# A nanobody against UPF0235 protein ENR50_01780

A threonine ends the last helix of the bacterial UPF0235 protein ENR50_01780, just before the chain finishes in a glutamine and a proline. This protein is the target, and the binder is a 112-residue nanobody. All structures and binding effects here come from computation, not measurement.

Target sequence: MSHSWPREVYTLPALRETALGVLIKVRASPGASRERIAGVHGEALKVAVQAPPEKGKANEAIALAISRSLALRASQVKIHSGESSRDKWFHVEGLSLNEVKERLTGLLQTQP

Starting nanobody: EVQLVESGGGLVQAGGSLRLSCVASGIGSGSDLMAWYRQPPGNERDWVATISGDNTAYADSVKGRFTVSRDNAKNTLYLQMNSLEPEDTATYYCWDYDENIWGQGTLVTVSS

Modelled complex:
């Protein structure tokens, strides 16, 4: 019998290390019934938020959801690019790339 | 407002076992998603284990040795730590997703 192990089926989003932290690729899902990290879509962390899609409200809610997901203060997460797009980059200050990977793994592996 | 209090830390010889507790108190007491982290002396705070509903996830370094569980009637999160190694020496923190808060920590020292 060939050597085989159960494969993990979760995927991490695209992450890019910076001098002060990590960029996370995010796919926004505004107007949802509840705020949550909703898995990964393509290379992006899917984030559902209750905020309506207008004028930065969703971006603020997404930043807050990410900060909670990574056990950070709200001030440590800011939108980097894609303010008017569903495909966005958010900057996380104060964690290393490995720390971001580990904290996201804990959330993604416990989702139904 | 929720508060988290860890307990059960102490000095143990390598190969030994400890069970940590984290009691959540206050309005709404404890969220569905909670986690254990640890901070080794002089190092960053590392993710250990997460529980959400019936699902759990573990850092690779503790898989097979540590088990996270909870008793919702007591609003208590547990970490059963078996086959302890000196590298497990750290202050252990519990973390609540909804409130994004930490407990004060409990020190675990594993001696050779």
């Amino acid at each position: 019998m060939s050597h085989s192990w159960p494969r993990e089926v979760y995927t991490l989003p695209a992450l890019r290390e910076t001098a002060l932290g990590v960029l996370i690729k995010v796919r926004a899902s505004p107007g949802a019934s509840r705020e949550r990290i909703a898995g990964v879509h393509g290379e992006a962390l899917k984030v559902a938020v209750q905020a309506p899609p207008e004028k930065g409200k969703a971006n603020e809610a997404i930043a807050l959801a990410i900060s909670r997901s990574l056990a950070l203060r709200a001030s440590q997460v800011k939108i980097h690019s894609g303010e008017s797009s569903r495909d966005k980059w958010f900057h996380v200050e104060g964690l290393s790339l490995n720390e971001v990977k580990e904290r996201l793994t804990g959330l993604l592996q416990t989702q139904p | 407002e929720v508060q988290l209090v860890e307990s059960g830390g102490g000095l143990v010889q390598a190969g030994g076992s400890l069970r940590l507790s984290c009691v959540a108190s206050g309005i709404g007491s404890g969220s569905d998603l909670m986690a254990w982290y640890r901070q080794p002396p002089g190092n960053e705070r590392d993710w250990v284990a997460t529980i959400s509903g019936d699902n759990t996830a573990y850092a690779d370094s503790v898989k097979g040795r540590f088990t996270v569980s909870r008793d919702n009637a007591k609003n208590t999160l547990y970490l059963q730590m078996n086959s302890l190694e000196p590298e497990d020496t750290a202050t252990y923190y519990c973390w609540d997703y909804d409130e994004n808060i930490w407990g004060q920590g409990t020190l675990v020292t594993v001696s050779s």

Numbering runs sequentially along each chain and follows no antibody scheme. Every swap is in the binder, and target residues are marked as such. The starting design, which has no reliably predicted position on the target, is the current lead at the outset.

## CDR3 and CDR2

W95→F, in CDR3, is expected to weaken the complex. Phenylalanine keeps an aromatic ring but gives up bulk and the indole NH. Neither version docks convincingly, so no contact explains the drop.

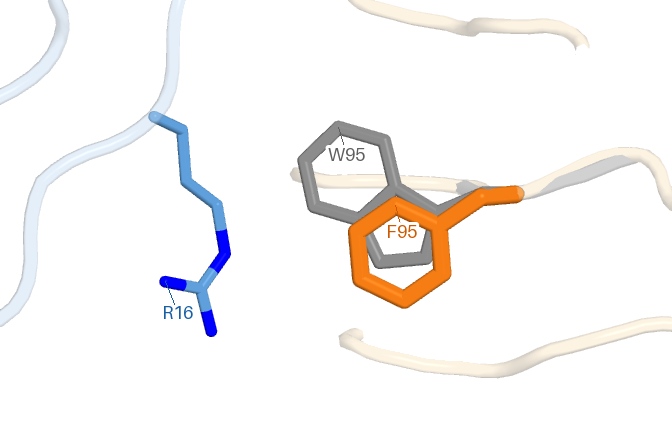
W95→F near target R16, with the old binder laid onto the new pose; in close-ups the old side chain is gray, the new one orange and the target's residues blue. Each close-up shows one of several predicted models, with close polar atoms joined by dashes; the text counts only contacts that most of the models share.

The model output for W95→Y with D98→E, both in CDR3, is impaired binding. These conservative swaps preserve a ring and a negative charge, and the binder's placement stays uncertain.

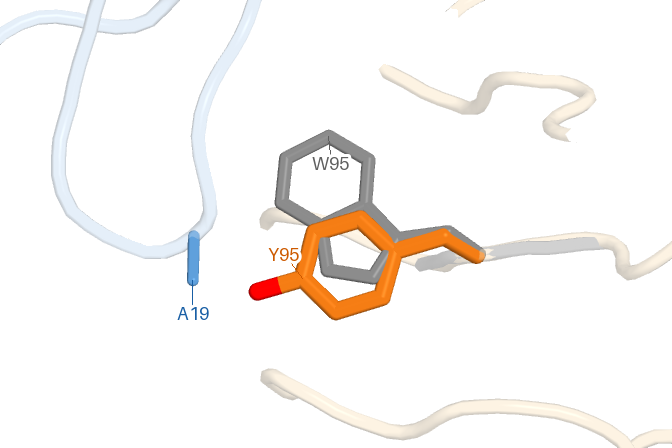
W95→Y near target A19, with the old binder laid onto the new pose.

Relative to the current lead, Y97→G with D98→E makes the predicted interaction weaker. Glycine removes a ring and may loosen CDR3, but there is no dependable pose against which to check that idea.

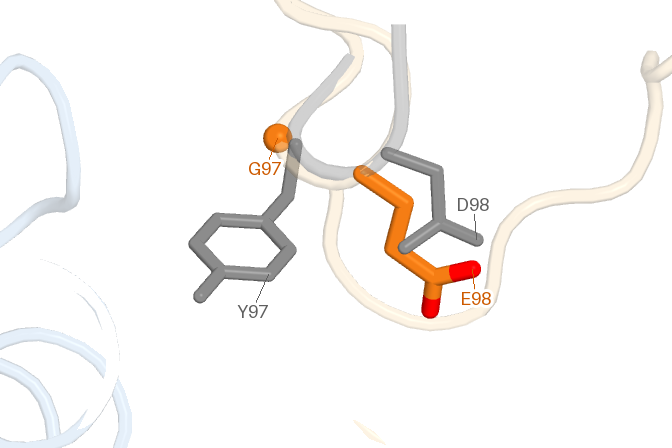
Y97→G and D98→E, with the old binder laid onto the new pose and no target residue close enough to draw.

S52→H, in CDR2, is expected to weaken the complex. Histidine offers more reach and surface than serine, yet this variant also finds no settled place on the target.

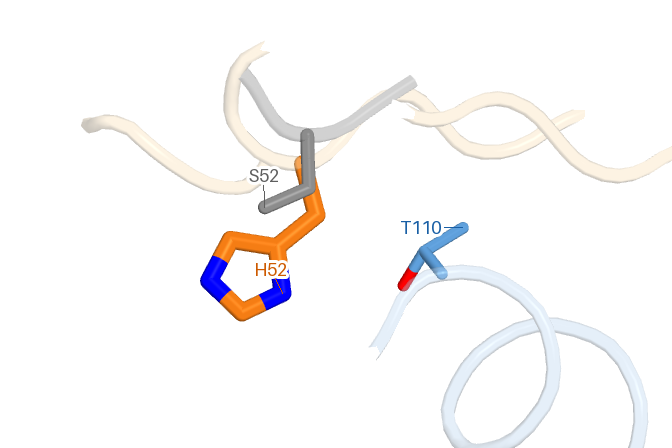
S52→H near target T110.

For A57→F in CDR2 with D98→T in CDR3, the model gives impaired binding. Adding a ring and removing a charge leaves the docking unresolved, and the starting design remains the current lead.

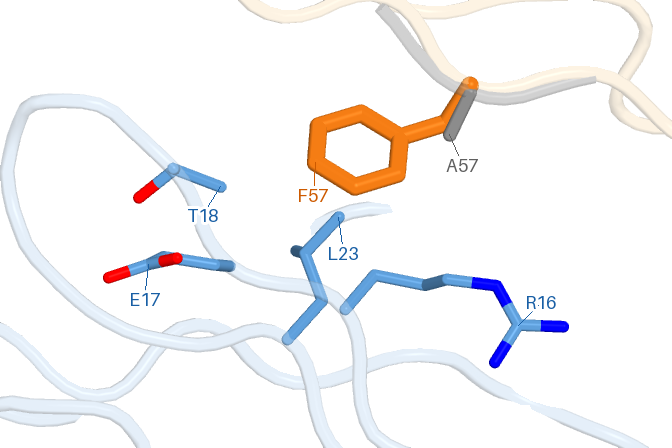
A57→F near target R16, E17, T18 and L23, with the old binder laid onto the new pose.

S52→H with N55→R, both in CDR2, makes the predicted interaction far stronger, and both swaps are carried forward. The binder now has a well-defined pose. R55 lies along target T110, Q111 and P112 and hydrogen-bonds to the backbone of target Q111, while H52 brushes target T110.

Arginine suits a chain end: its long stem can rest against the last residues while its guanidinium donates hydrogen bonds to exposed carbonyls. Since S52→H alone scores below the start, the arginine makes the difference here, although it may need the histidine beside it.

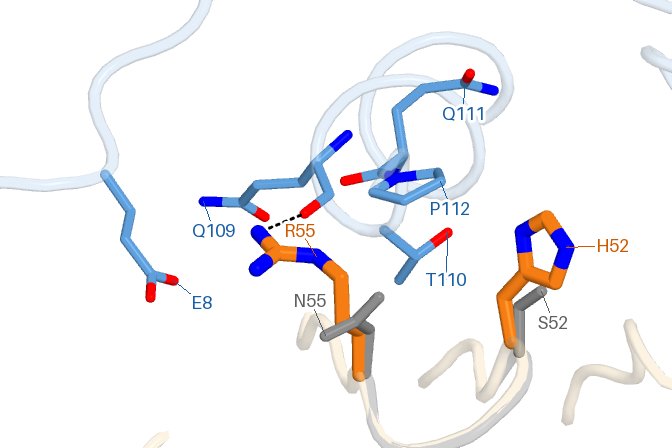
N55→R and S52→H near target E8, Q109, T110, Q111 and P112.

R55→N with N100→G is expected to weaken the complex greatly. The pose is no longer trustworthy. Besides R55's hold on the target's tail, the variant gives up CDR3's N100, which rests against target R68 and hydrogen-bonds to the backbone of target L72. Either loss could matter.

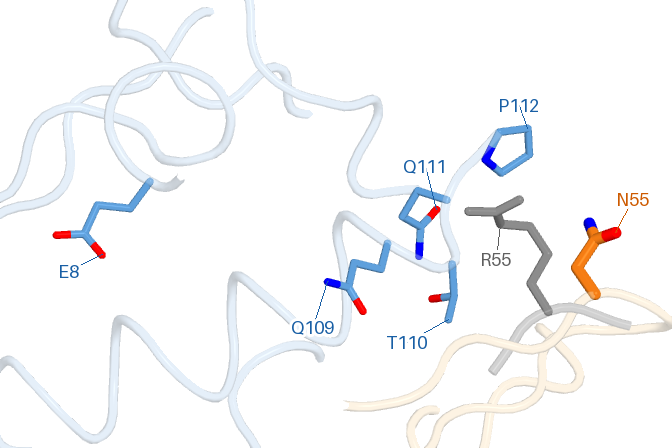
R55→N near target E8, Q109, T110, Q111 and P112.

The model output for H52→Y with R55→K is severely impaired binding. H52's light touch on target T110 and R55's grip on the tail give way to uncertain docking. Lysine keeps the charge but lacks arginine's flat, multi-donor head, and tyrosine may be too large, so this variant cannot separate the two causes.

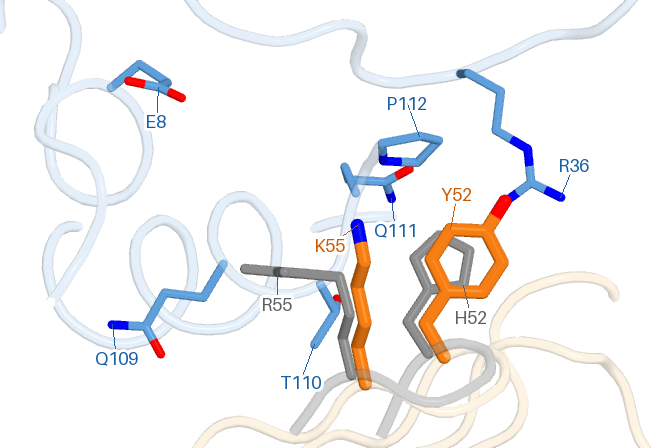
R55→K and H52→Y near target E8, R36, Q109, T110, Q111 and P112.

## The loops along the target's helices

Relative to the current lead, L33→Y in CDR1 with W95→F in CDR3 makes the predicted interaction stronger, and both swaps are kept. Where L33 sits snugly against target L107, Y33 only grazes target L107 and T110. F95 rests on target A71, as the tryptophan does.

Elsewhere, binder W47, T50 and Y97 lose their packing against target T105, G106 and R68, respectively. The contacts do not explain the gain, and neither swap can claim it alone. Still, W95→F is unfavorable by itself in the starting design, so a swap's result there need not hold in another context.

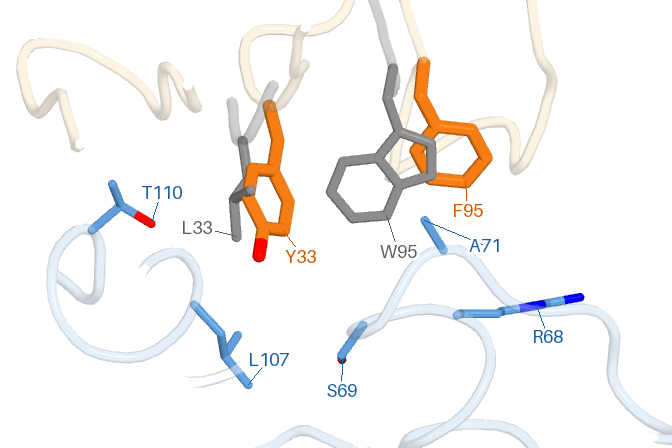
W95→F and L33→Y near target R68, S69, A71, L107 and T110.

T56→I in CDR2 with N100→K in CDR3 is expected to weaken the complex greatly. Position 56 skims target T110 before and after. K100 presses against target R68, which the current lead's N100 only just reaches, and R55 loses a hydrogen bond to the backbone of target T110. Crowding two positive side chains together is a plausible cost, as is the disturbance to CDR2.

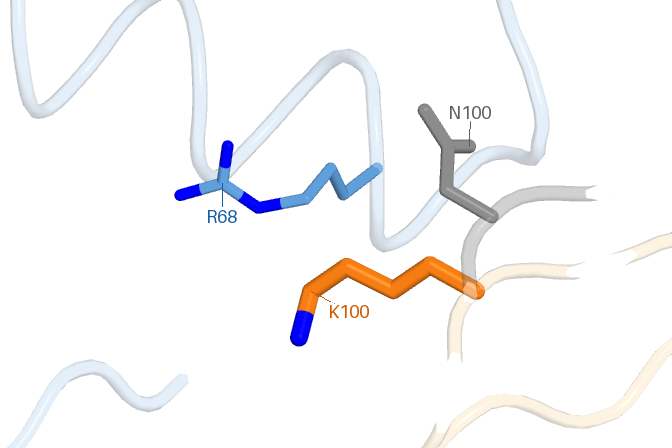
N100→K near target R68.

For F95→D, the model gives severely impaired binding. F95 covers target A71, and with aspartate in its place the binder has no reliable pose. This single swap suggests that the alanine wants a nonpolar partner, since a carboxylate there would shed water with little in return.

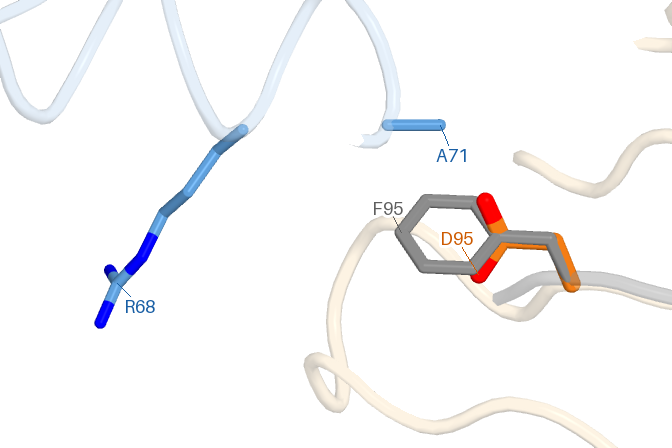
F95→D near target R68 and A71, with the variant laid onto the earlier design's pose.

M34→T in CDR1 with H52→S makes the predicted interaction far weaker. In the current lead, H52 hydrogen-bonds to the backbone of target T110, while M34 has no lasting contact with the target. The variant does not dock convincingly. Serine may be too short to make that bond, but position 34 usually points into a nanobody's core, so threonine could also unsettle the loops.

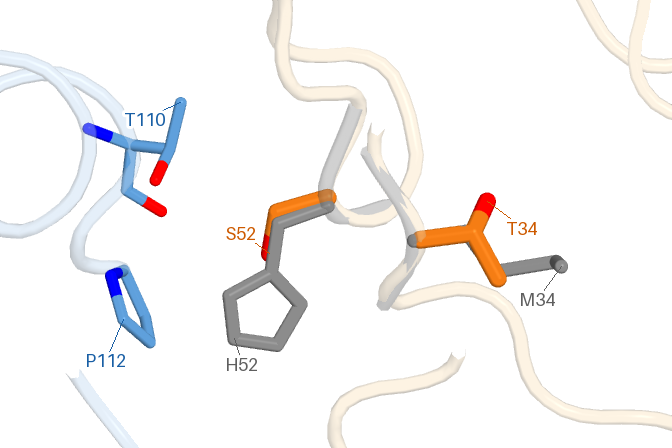
H52→S and M34→T near target T110 and P112, with the variant laid onto the earlier design's pose.

H52→S with R55→S is expected to weaken the complex greatly. Between them, the original side chains hydrogen-bond to the backbone of target T110 and Q111, and R55 lines the tail as far as target P112. With serines the placement becomes uncertain, presumably because they offer neither the reach nor the surface.

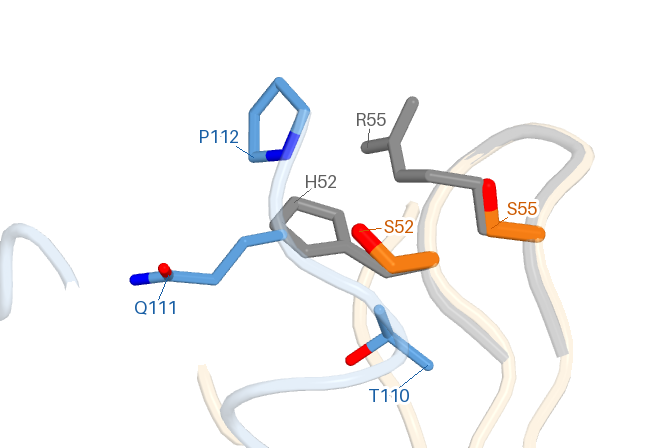
R55→S and H52→S near target T110, Q111 and P112, with the variant laid onto the earlier design's pose.

The model output for Y33→S with A57→G is severely impaired binding. Y33's glancing contacts with target L107 and T110 and A57's packing against target Q109 go, along with any dependable pose. Both swaps strip away bulk facing the target's last helix, and glycine may also slacken CDR2.

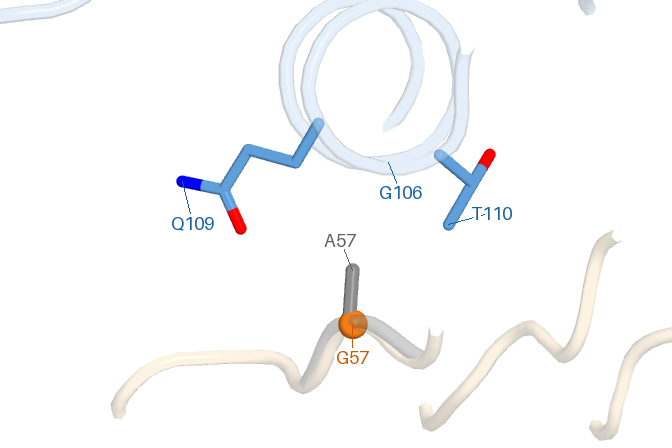
A57→G near target G106, Q109 and T110, with the variant laid onto the earlier design's pose.

## The rim of the site and the flanks of CDR2

Relative to the current lead, D98→Q in CDR3 makes the predicted interaction far stronger, and the swap is carried forward. Neither side chain touches the target consistently. The changes appear elsewhere: framework W47 gains a backbone hydrogen bond to target E99, H52 settles against target T110, and binder D60 comes close to the like-charged target E102.

The effect seems indirect, perhaps through the shape of CDR3 or the binder's overall charge. The earlier glutamate and threonine at this position come with other swaps in a poorly docked binder, so they cannot distinguish these explanations.

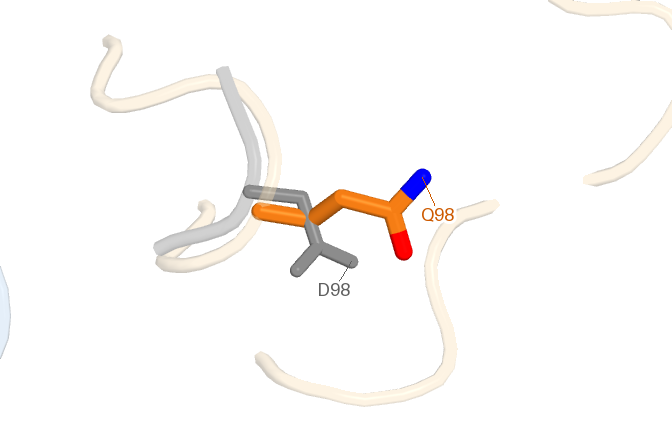
D98→Q, with no target residue close enough to draw.

T50→P with A59→V, both in CDR2, is expected to weaken the complex greatly. In the current lead, T50 sits against target T110 and A59 just reaches target E102, but the variant has no settled pose. Proline may distort the strand by removing a backbone NH, and valine may crowd a spot that alanine fits.

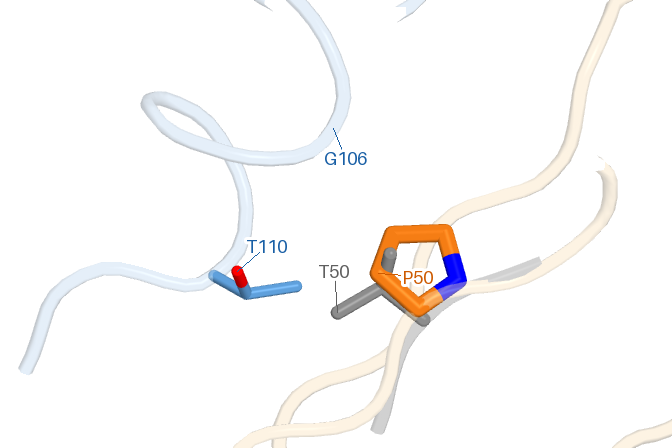
T50→P near target G106 and T110, with the variant laid onto the earlier design's pose.

For Y33→I, the model gives severely impaired binding. Isoleucine grazes target L107 and T110 much as tyrosine does, so the local contacts do not account for the drop. Farther away, T50 gains packing on target G106 and N100 on target R68, while W47 loses its hydrogen bond to target E99 and D60 moves away from target E102. The ring may help set how the whole binder sits, which would also fit the results with leucine and serine here.

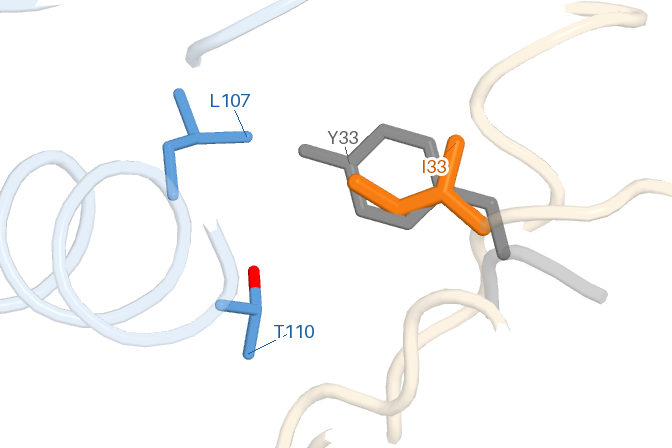
Y33→I near target L107 and T110.

T50→S with A59→D makes the predicted interaction far weaker. The docking becomes unreliable. Serine lacks a methyl group that may help T50 fit against target T110, while aspartate puts a negative charge where A59 borders target E102. Either change could be responsible.

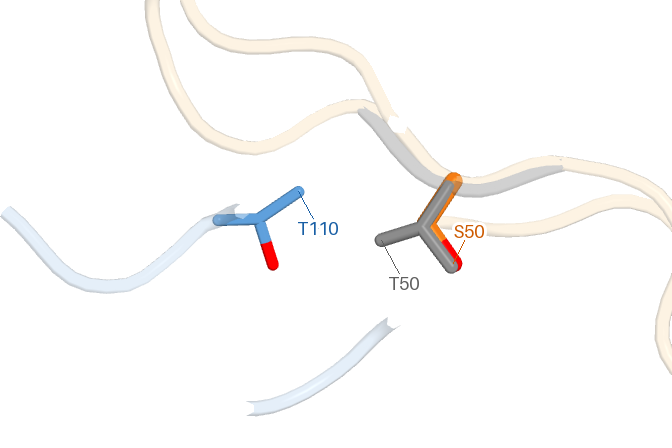
T50→S near target T110, with the variant laid onto the earlier design's pose.

T50→K with N100→D is expected to weaken the complex greatly. T50's contact with target T110 and N100's faint one with target R68 disappear along with the defined pose. Aspartate might in principle pair with that arginine, but no net benefit shows, possibly because a long, charged lysine fits poorly against the helix.

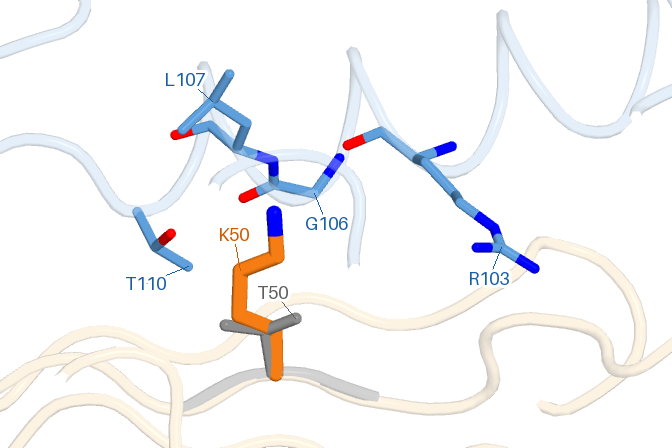
T50→K near target R103, G106, L107 and T110, with the variant laid onto the earlier design's pose.

## What this target wants from a binder

The best design overall carries L33→Y, S52→H, N55→R, W95→F and D98→Q. It has a confidently modelled interface and is predicted to bind far better than the start.

Final nanobody: EVQLVESGGGLVQAGGSLRLSCVASGIGSGSDYMAWYRQPPGNERDWVATIHGDRTAYADSVKGRFTVSRDNAKNTLYLQMNSLEPEDTATYYCFDYQENIWGQGTLVTVSS

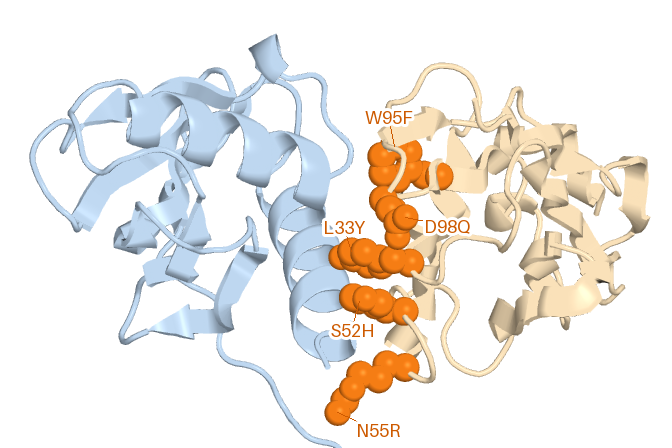
The whole final complex, with the target pale blue, the binder pale orange and the side chains that differ from the start shown as orange spheres.

The predictions favor a grip on the target's C-terminal end. Binder T50 and H52 rest against target T110, with H52 bonding to its backbone, and R55 runs along target T110 to P112 and bonds to the backbone of target Q111. Histidine at 52 with arginine at 55 is the favored pairing. A compact threonine at 50 is worth keeping, although it is only ever replaced alongside another swap.

They also favor aromatic cover for target A71, supplied by binder F95 and framework Y37 and W102, with Y97 against target S69 nearby. The framework lines the last helix too: Y37 and the backbone of R45 meet target R103, and W47 contacts target E99, E102 and G106. Tyrosine at binder position 33 and glutamine at 98 are preferred despite little or no direct contact.

The predictions argue against an acid at binder position 95, isoleucine at 33 and short side chains at 52 and 55 together. More tentatively, they disfavor lysine at 50 or 100 and an acid at 59. Binder D46 and D60 still lie near the like-charged target E99 and E102, and whether relieving that would help is untested.